Biochemist: The target is an AHH domain-containing protein from Macrococcus, possibly just one domain of it, and the binder is a 67-residue minibinder.

Target: MRFDYGALLHSYVGDPPEWMVRPHAHHIIYKRGLGLEQRRLSKRGQEILRHYGIDPIKGPENLVWAPNIKGLHTAENLRKIVDELDAAHKNGTTKKDITKILKKYGEIAGNWS

Starting binder: MTDLEETEKLVKLMEEHPDKISKKEIIKILDKVGFIDEPNIKLDLEDHSFEELLEVAEAYKEELENQ

Folding the sequences together gives this model.
């Protein structure tokens, strides 16, 4: 049986926006990634999130309602997020700042078209 | 057959007999072995080339080997 990330996200934030096409719970830093490059990037991103006490799989900071349409999972999109997280981490940052970066990219995913 | 064994069989089939499996069948097997655990993943895989799907299957095989 697969875990229901939609139910989990609903418990955190309630219903998705009514305008959103086929909403689903999306991991901002991907849970798995599509292929070797995305998998390596996801592992690095998740490692950074865990360092700041964010659960990359079930934590509310890494989950967002997003439309179930093509193009959400790309190496290019993931690299932008991971590069920004890595830069912040290397410069000495906080959980609050990491969460702000996630929120920025979560809003981009939530408005994906 | 375990998920690892089935994934290994998929990779071997794709490498050795690419003409004997369709992209639709590859995605169905990836779903069966647990790779597709979010609804959007299936949608994005539908636009992958055969070579990109092979890369996905190879990466998943490696993940299962390390569990």
């Amino acid at each position: 049986m697969r875990f229901d990330y939609g139910a989990l996200l609903h418990s955190y934030v309630g219903d998705p926006p009514e305008w959103m096409v086929r909403p689903h719970a999306h991991h901002i830093i991907y849970k798995r990634g599509l292929g070797l490059e995305q998998r390596r990037l996801s592992k690095r991103g998740q490692e950074i999130l865990r360092h700041y006490g964010i659960d990359p799989i079930k934590g509310p900071e890494n989950l967002v309602w997003a439309p179930n349409i093509k193009g959400l999972h790309t190496a290019e999109n993931l690299r932008k997020i991971v590069d920004e997280l890595d830069a912040a981490h290397k410069n000495g940052t906080t959980k609050k700042d990491i969460t702000k970066i996630l929120k920025k990219y979560g809003e981009i995913a939530g408005n994906w078209s | 057959m375990t998920d690892l064994e089935e994934t290994e069989k998929l990779v071997k089939l794709m490498e050795e007999h690419p003409d004997k499996i369709s992209k639709k069948e590859i995605i169905k097997i990836l779903d069966k072995v647990g790779f597709i655990d979010e609804p959007n993943i299936k949608l994005d895989l539908e636009d992958h080339s055969f070579e990109e799907l092979l890369e996905v299957a190879e990466a998943y095989k490696e993940e299962l080997e390390n569990q």

What does the site look like?

Structural biologist: The target presents histidines H24, H26, H27 and H73, basic residues R2, K31, R32, R39 and K70, and a nonpolar stretch from L34 to L36. Every structure and binding outcome we discuss is predicted from modeled complexes, not measured.

Biochemist: What do the binder changes P39S and D47W, both in helix 3, do?

Structural biologist: Together they are predicted to impair binding. P39 rests against the target's H24, and D47 forms a salt bridge with its K70, which tryptophan cannot do. The variant has no reliable pose, so the cause is uncertain.

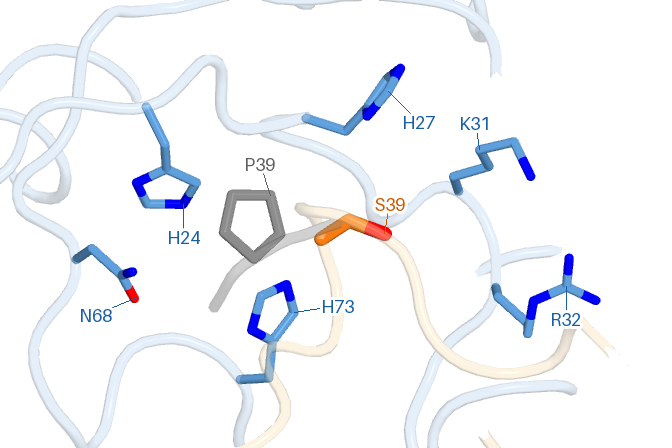
P39S overlaid on the parent's pose near the target's H24 and N68, with the old side chain gray, the new one orange and target residues blue. Dashes in these pictures mark polar contacts in a single prediction; only those that persist from model to model count as bonds in the text.

Biochemist: And Y60H, in helix 4?

Structural biologist: It comes out behind in the prediction. Tyrosine lies against the target's R32. Histidine may replace that contact poorly, but the model cannot place this variant with confidence.

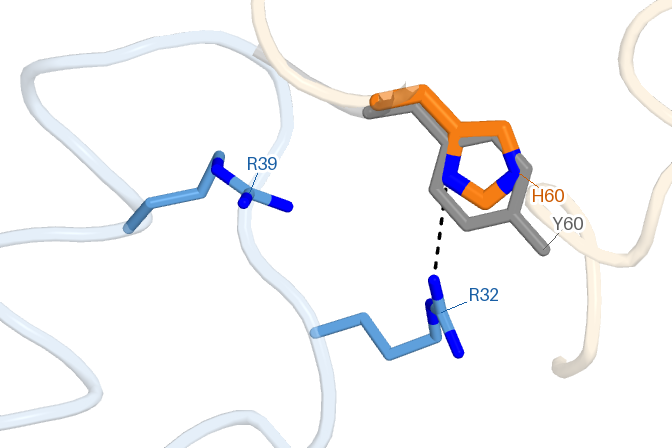
Y60H with the target's R32 and R39.

Biochemist: What about Y60E?

Structural biologist: Predicted binding is about unchanged, so the starting design remains the parent sequence. Glutamate trades packing on the target's R32 for a salt bridge to its R39. Elsewhere, the binder's F35 and D37 lose bonds to R32, while its E38 switches from the target's H27 to H24 and H26. Gains and losses seem to cancel.

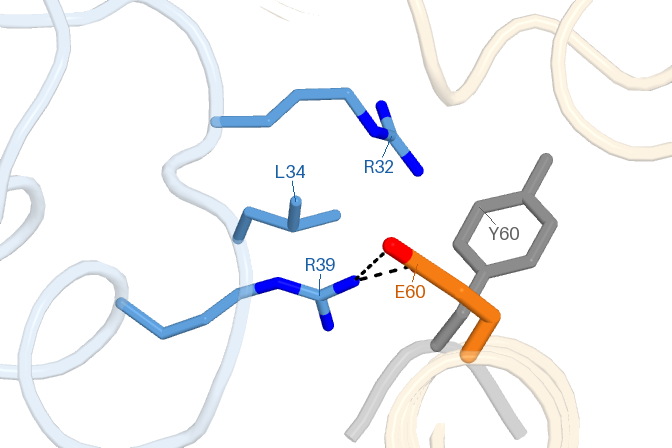
Y60E among the target's R32, L34 and R39.

Biochemist: How does E38K, in the loop before helix 3, fare with L43P in that helix?

Structural biologist: The predicted effect is negative. E38 hydrogen-bonds to the target's H27, and L43 sits against its N68, I69 and K70. Lysine reverses a charge and proline may disrupt the helix, but no dependable pose emerges.

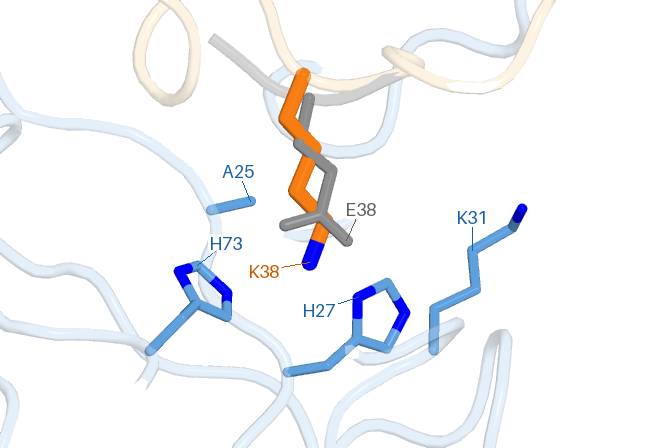
E38K overlaid on the parent's pose beside the target's H27, K31 and H73.

Biochemist: Take I36H, in that loop, with E55F in helix 4.

Structural biologist: This pair comes out behind in the prediction. I36 bonds to the target's R2 through its backbone, and E55 only grazes its G35 and L36. The variant's placement is uncertain, and those contacts don't explain the loss.

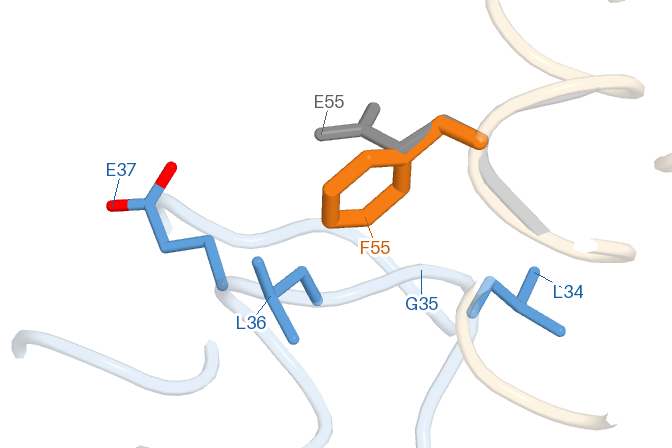
E55F overlaid on the parent's pose near the target's L34, G35 and L36.

Biochemist: What happens with A59L, in helix 4?

Structural biologist: It is predicted to improve binding greatly, and the variant becomes the parent sequence. Alanine touches the target's G35 and L36; leucine keeps both and reaches R39, probably filling nonpolar space that a methyl group leaves open. The binder also gains hydrogen bonds from E55 to the target's L36 backbone and from E38 to its H73.

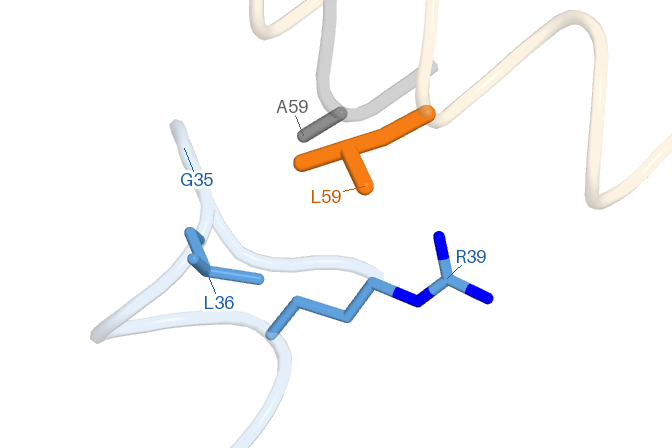
A59L against the target's G35, L36 and R39.

Biochemist: And F35G, in the loop, with N40Y in helix 3?

Structural biologist: They come out far behind in the prediction. Glycine makes a backbone bond to the target's R32 but loses phenylalanine's packing on R32 and L34. Tyrosine lies against the target's H24, N68 and H73 without asparagine's hydrogen bonds, and the binder's E38 and D44 lose bonds to H73. Either change could be responsible.

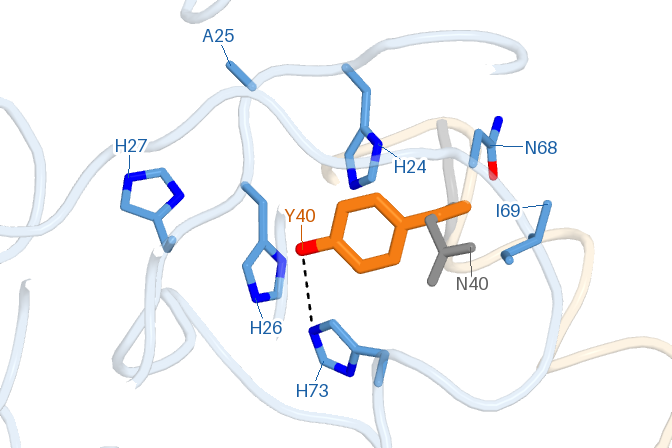
N40Y among the target's H24, N68, I69 and H73.

Biochemist: What of K32D, in helix 2, with N40S?

Structural biologist: The predicted effect is strongly positive, and both join A59L in the parent sequence. K32 has no steady contact, whereas D32 bonds through its backbone to the target's R2. Serine gives up several of asparagine's contacts but keeps the backbone bond to the target's N68 and hydrogen-bonds to its H24. The binder's D3 gains a salt bridge to R2, and its P39 now touches N68. Less positive charge near R2 and less bulk among the histidines may both help, though their effects can't be separated.

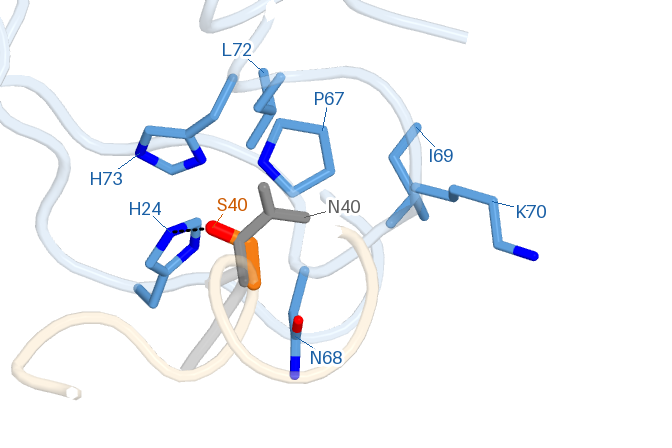
N40S with the target's H24, N68 and H73.

Biochemist: How about D31N in helix 2 and L45F in helix 3?

Structural biologist: They are predicted to impair binding severely. D31 has no steady contact in this parent, and N31 gains hydrogen bonds to the target's R2. Phenylalanine, like leucine, meets the target's L34. However, the binder's D3, D37 and E38 lose contacts with the target's R2, Y5 and H73, respectively, which may outweigh the gain.

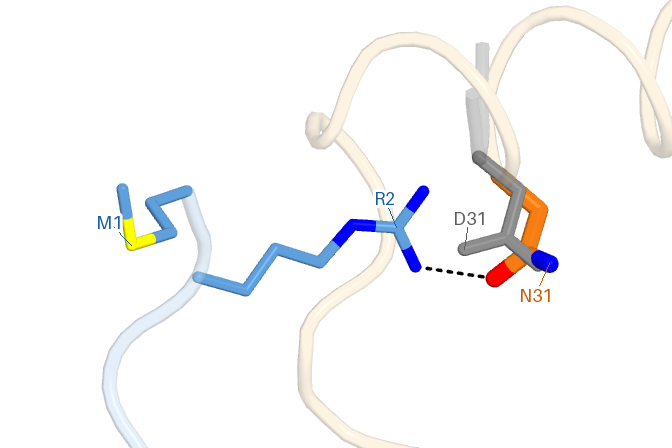
D31N beside the target's M1 and R2.

Biochemist: And the loop changes D37S and E38K?

Structural biologist: The predicted effect is strongly negative. In the parent, D37 forms salt bridges with the target's K31 and R32, while E38 hydrogen-bonds to its H24, H26, H73 and the H27 backbone. Removing both acids plausibly unmoors the loop, though the variant yields no trustworthy pose.

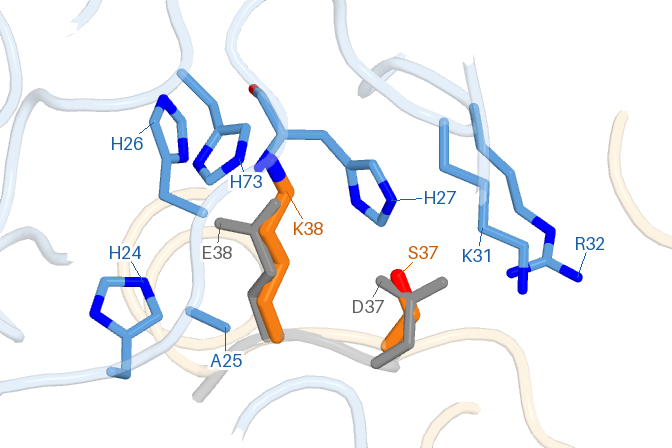
D37S and E38K overlaid on the parent's pose near the target's H24, H26, K31, R32 and H73.

Biochemist: What if E38K accompanies D32Y instead?

Structural biologist: That falls far behind in the prediction, again without a settled pose. The changes affect the residue bonded to the target's R2 and the one among its histidines. Lysine cannot accept hydrogen bonds as glutamate does, which may matter, but E38K never appears alone.

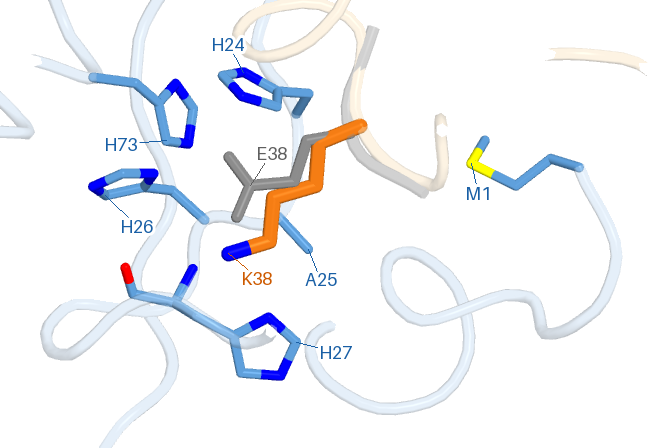
E38K overlaid on the parent's pose among the target's H24, H26, H27 and H73.

Biochemist: How do P39E and L59M compare with the parent?

Structural biologist: They come out far behind in the prediction. Glutamate stays against the target's H24 and bonds to its H27, but loses proline's contact with N68. Methionine touches the same residues as leucine. The binder's D3 and D32 also release the target's R2. Proline's rigidity or leucine's shape may matter.

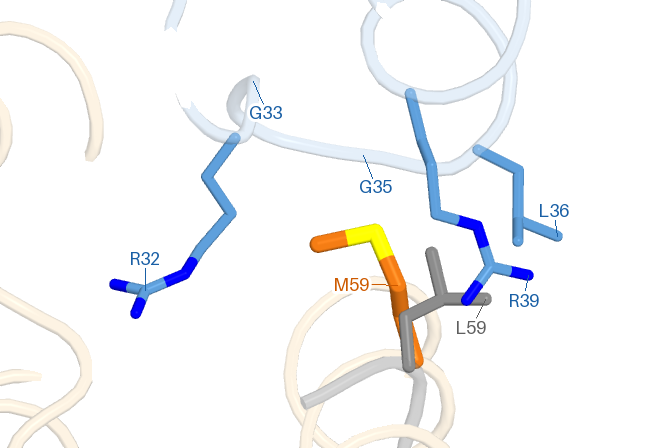
L59M against the target's G35, L36 and R39.

Biochemist: What about D32S with E63R, in helix 4?

Structural biologist: The pair is predicted to impair binding. Serine loses the backbone bond to the target's R2, and the binder's D31 replaces D3 as R2's salt-bridge partner. Arginine turns E63's salt bridge with the target's R32 into a likely repulsion.

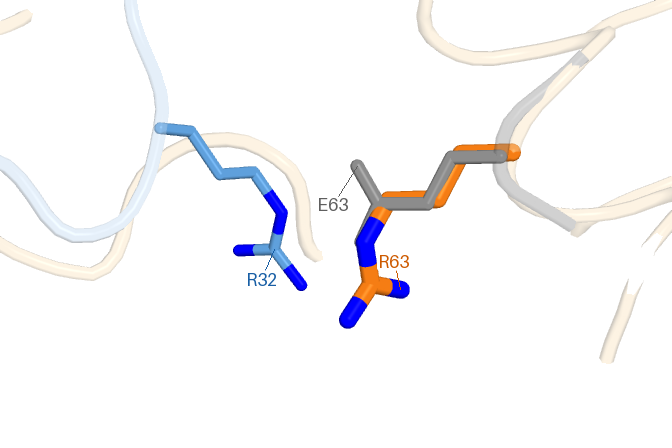
E63R beside the target's R32.

Biochemist: And E63K alone?

Structural biologist: Its predicted effect is large and negative. Lysine also puts positive charge beside the target's R32, and the binder's D3 loses its salt bridge to R2. As a lone change, it suggests that the acid at position 63 matters.

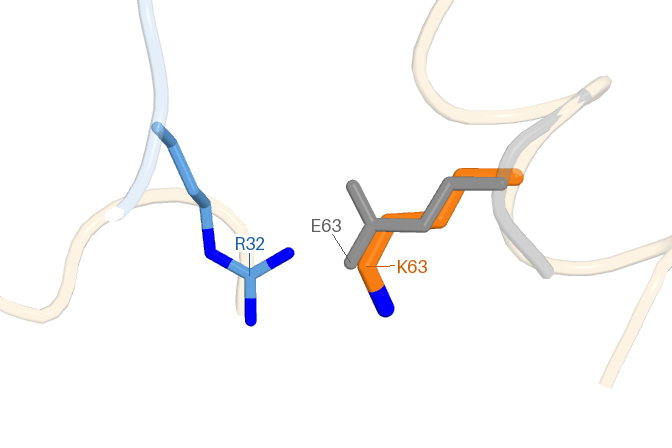
E63K beside the target's R32.

Biochemist: What do I36R, in the loop, and L43A do?

Structural biologist: Binding is predicted to be much impaired. I36 has no steady contact here, and arginine merely brushes the target's R2. Alanine keeps leucine's contact with the target's I69 but loses N68 and K70, and the binder's E38 leaves H24. Lost packing and added positive charge may both contribute.

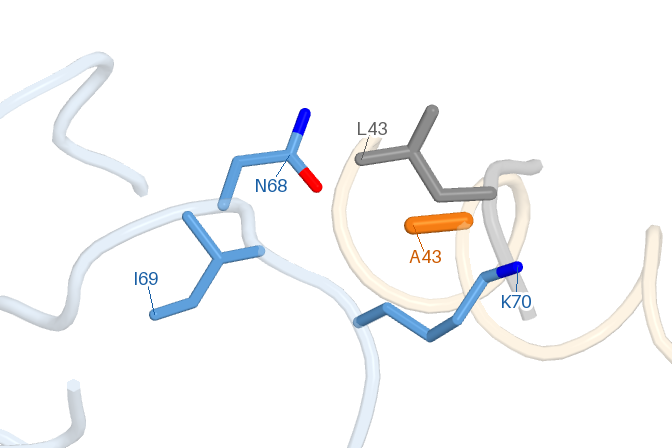
L43A with the target's N68, I69 and K70.

Biochemist: And D37L with E62L, in helix 4?

Structural biologist: This variant lands far behind in the prediction. L37 touches the target's K31 and R32 but cannot form aspartate's salt bridges. E62 pairs with the target's R39, whereas L62 has no steady partner. Nonpolar contact seems a poor substitute for charge pairing here.

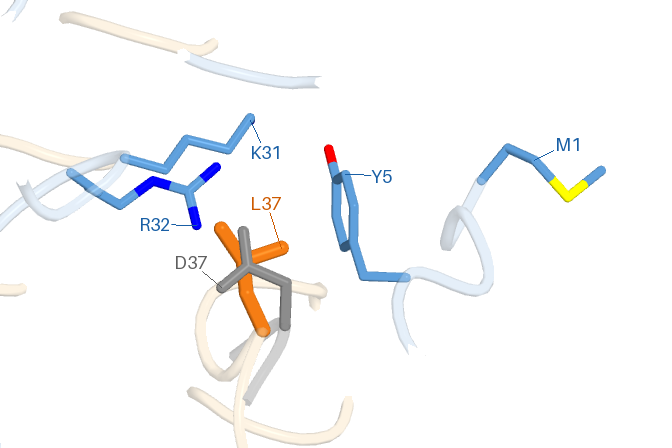
D37L near the target's Y5, K31 and R32.

Biochemist: What does L59K do?

Structural biologist: It is predicted to impair binding sharply. Lysine still touches the target's R39 but loses its G35 and L36. The binder's V56 leaves the target's L34, and E55 takes over the R39 salt bridge from E62. This spot appears to prefer nonpolar bulk to positive charge.

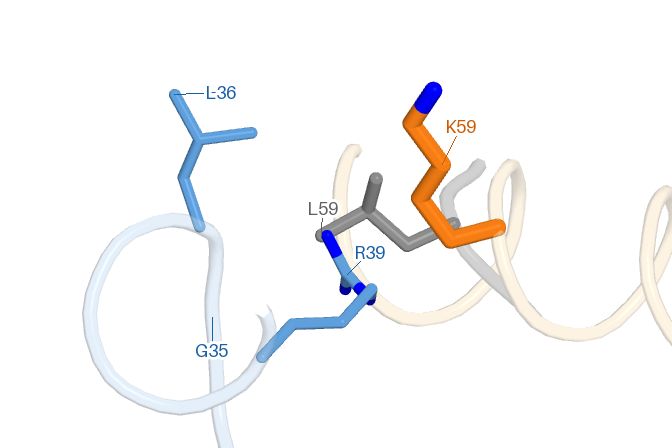
L59K with the target's G35, L36 and R39.

Biochemist: And D3E, in helix 1, with P39L?

Structural biologist: The predicted effect is heavily negative. E3 keeps the charge but loses the salt bridge to the target's R2. Leucine meets the target's H24 and N68 as proline does, yet the binder's D32, D37 and E38 each lose a contact. Proline may help position the preceding loop, though neither change is isolated.

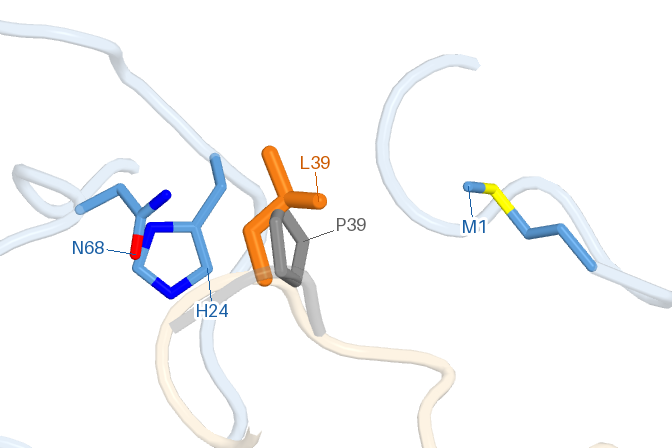
P39L near the target's H24 and N68.

Biochemist: Which design is best overall, and what does this target want?

Structural biologist: The parent carrying K32D, N40S and A59L comes out far ahead of the start in the prediction, with a confidently modeled interface.

Final binder: MTDLEETEKLVKLMEEHPDKISKKEIIKILDDVGFIDEPSIKLDLEDHSFEELLEVAELYKEELENQ

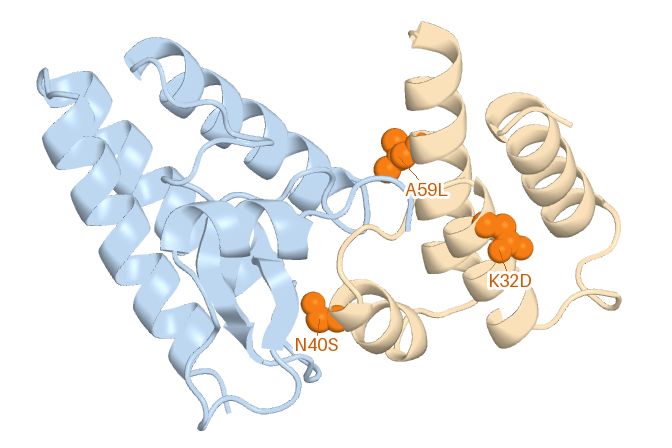
The final complex, with the target pale blue, the binder pale orange and the changed side chains as orange spheres.

Structural biologist: The predictions favor acids facing the target's basic residues: binder D3 at R2, D37 at K31 and R32, D47 at K70, E62 at R39 and E63 at R32. They favor binder E38, a small polar S40 and D44 hydrogen-bonding among the target's histidines, with P39 alongside and D32 near the target's R2. Nonpolar packing comes from binder L59 on the target's G35, L36 and R39, from F35, I41, L45 and V56 around its L34, and from L43 on its N68 to K70.

The clearest things to avoid are lysine at binder position 59 or 63 and histidine at 60. The predictions also disfavor lysine at 38, losing the acid at 37, replacing P39 and trimming F35 or L43, though that evidence comes only from paired changes.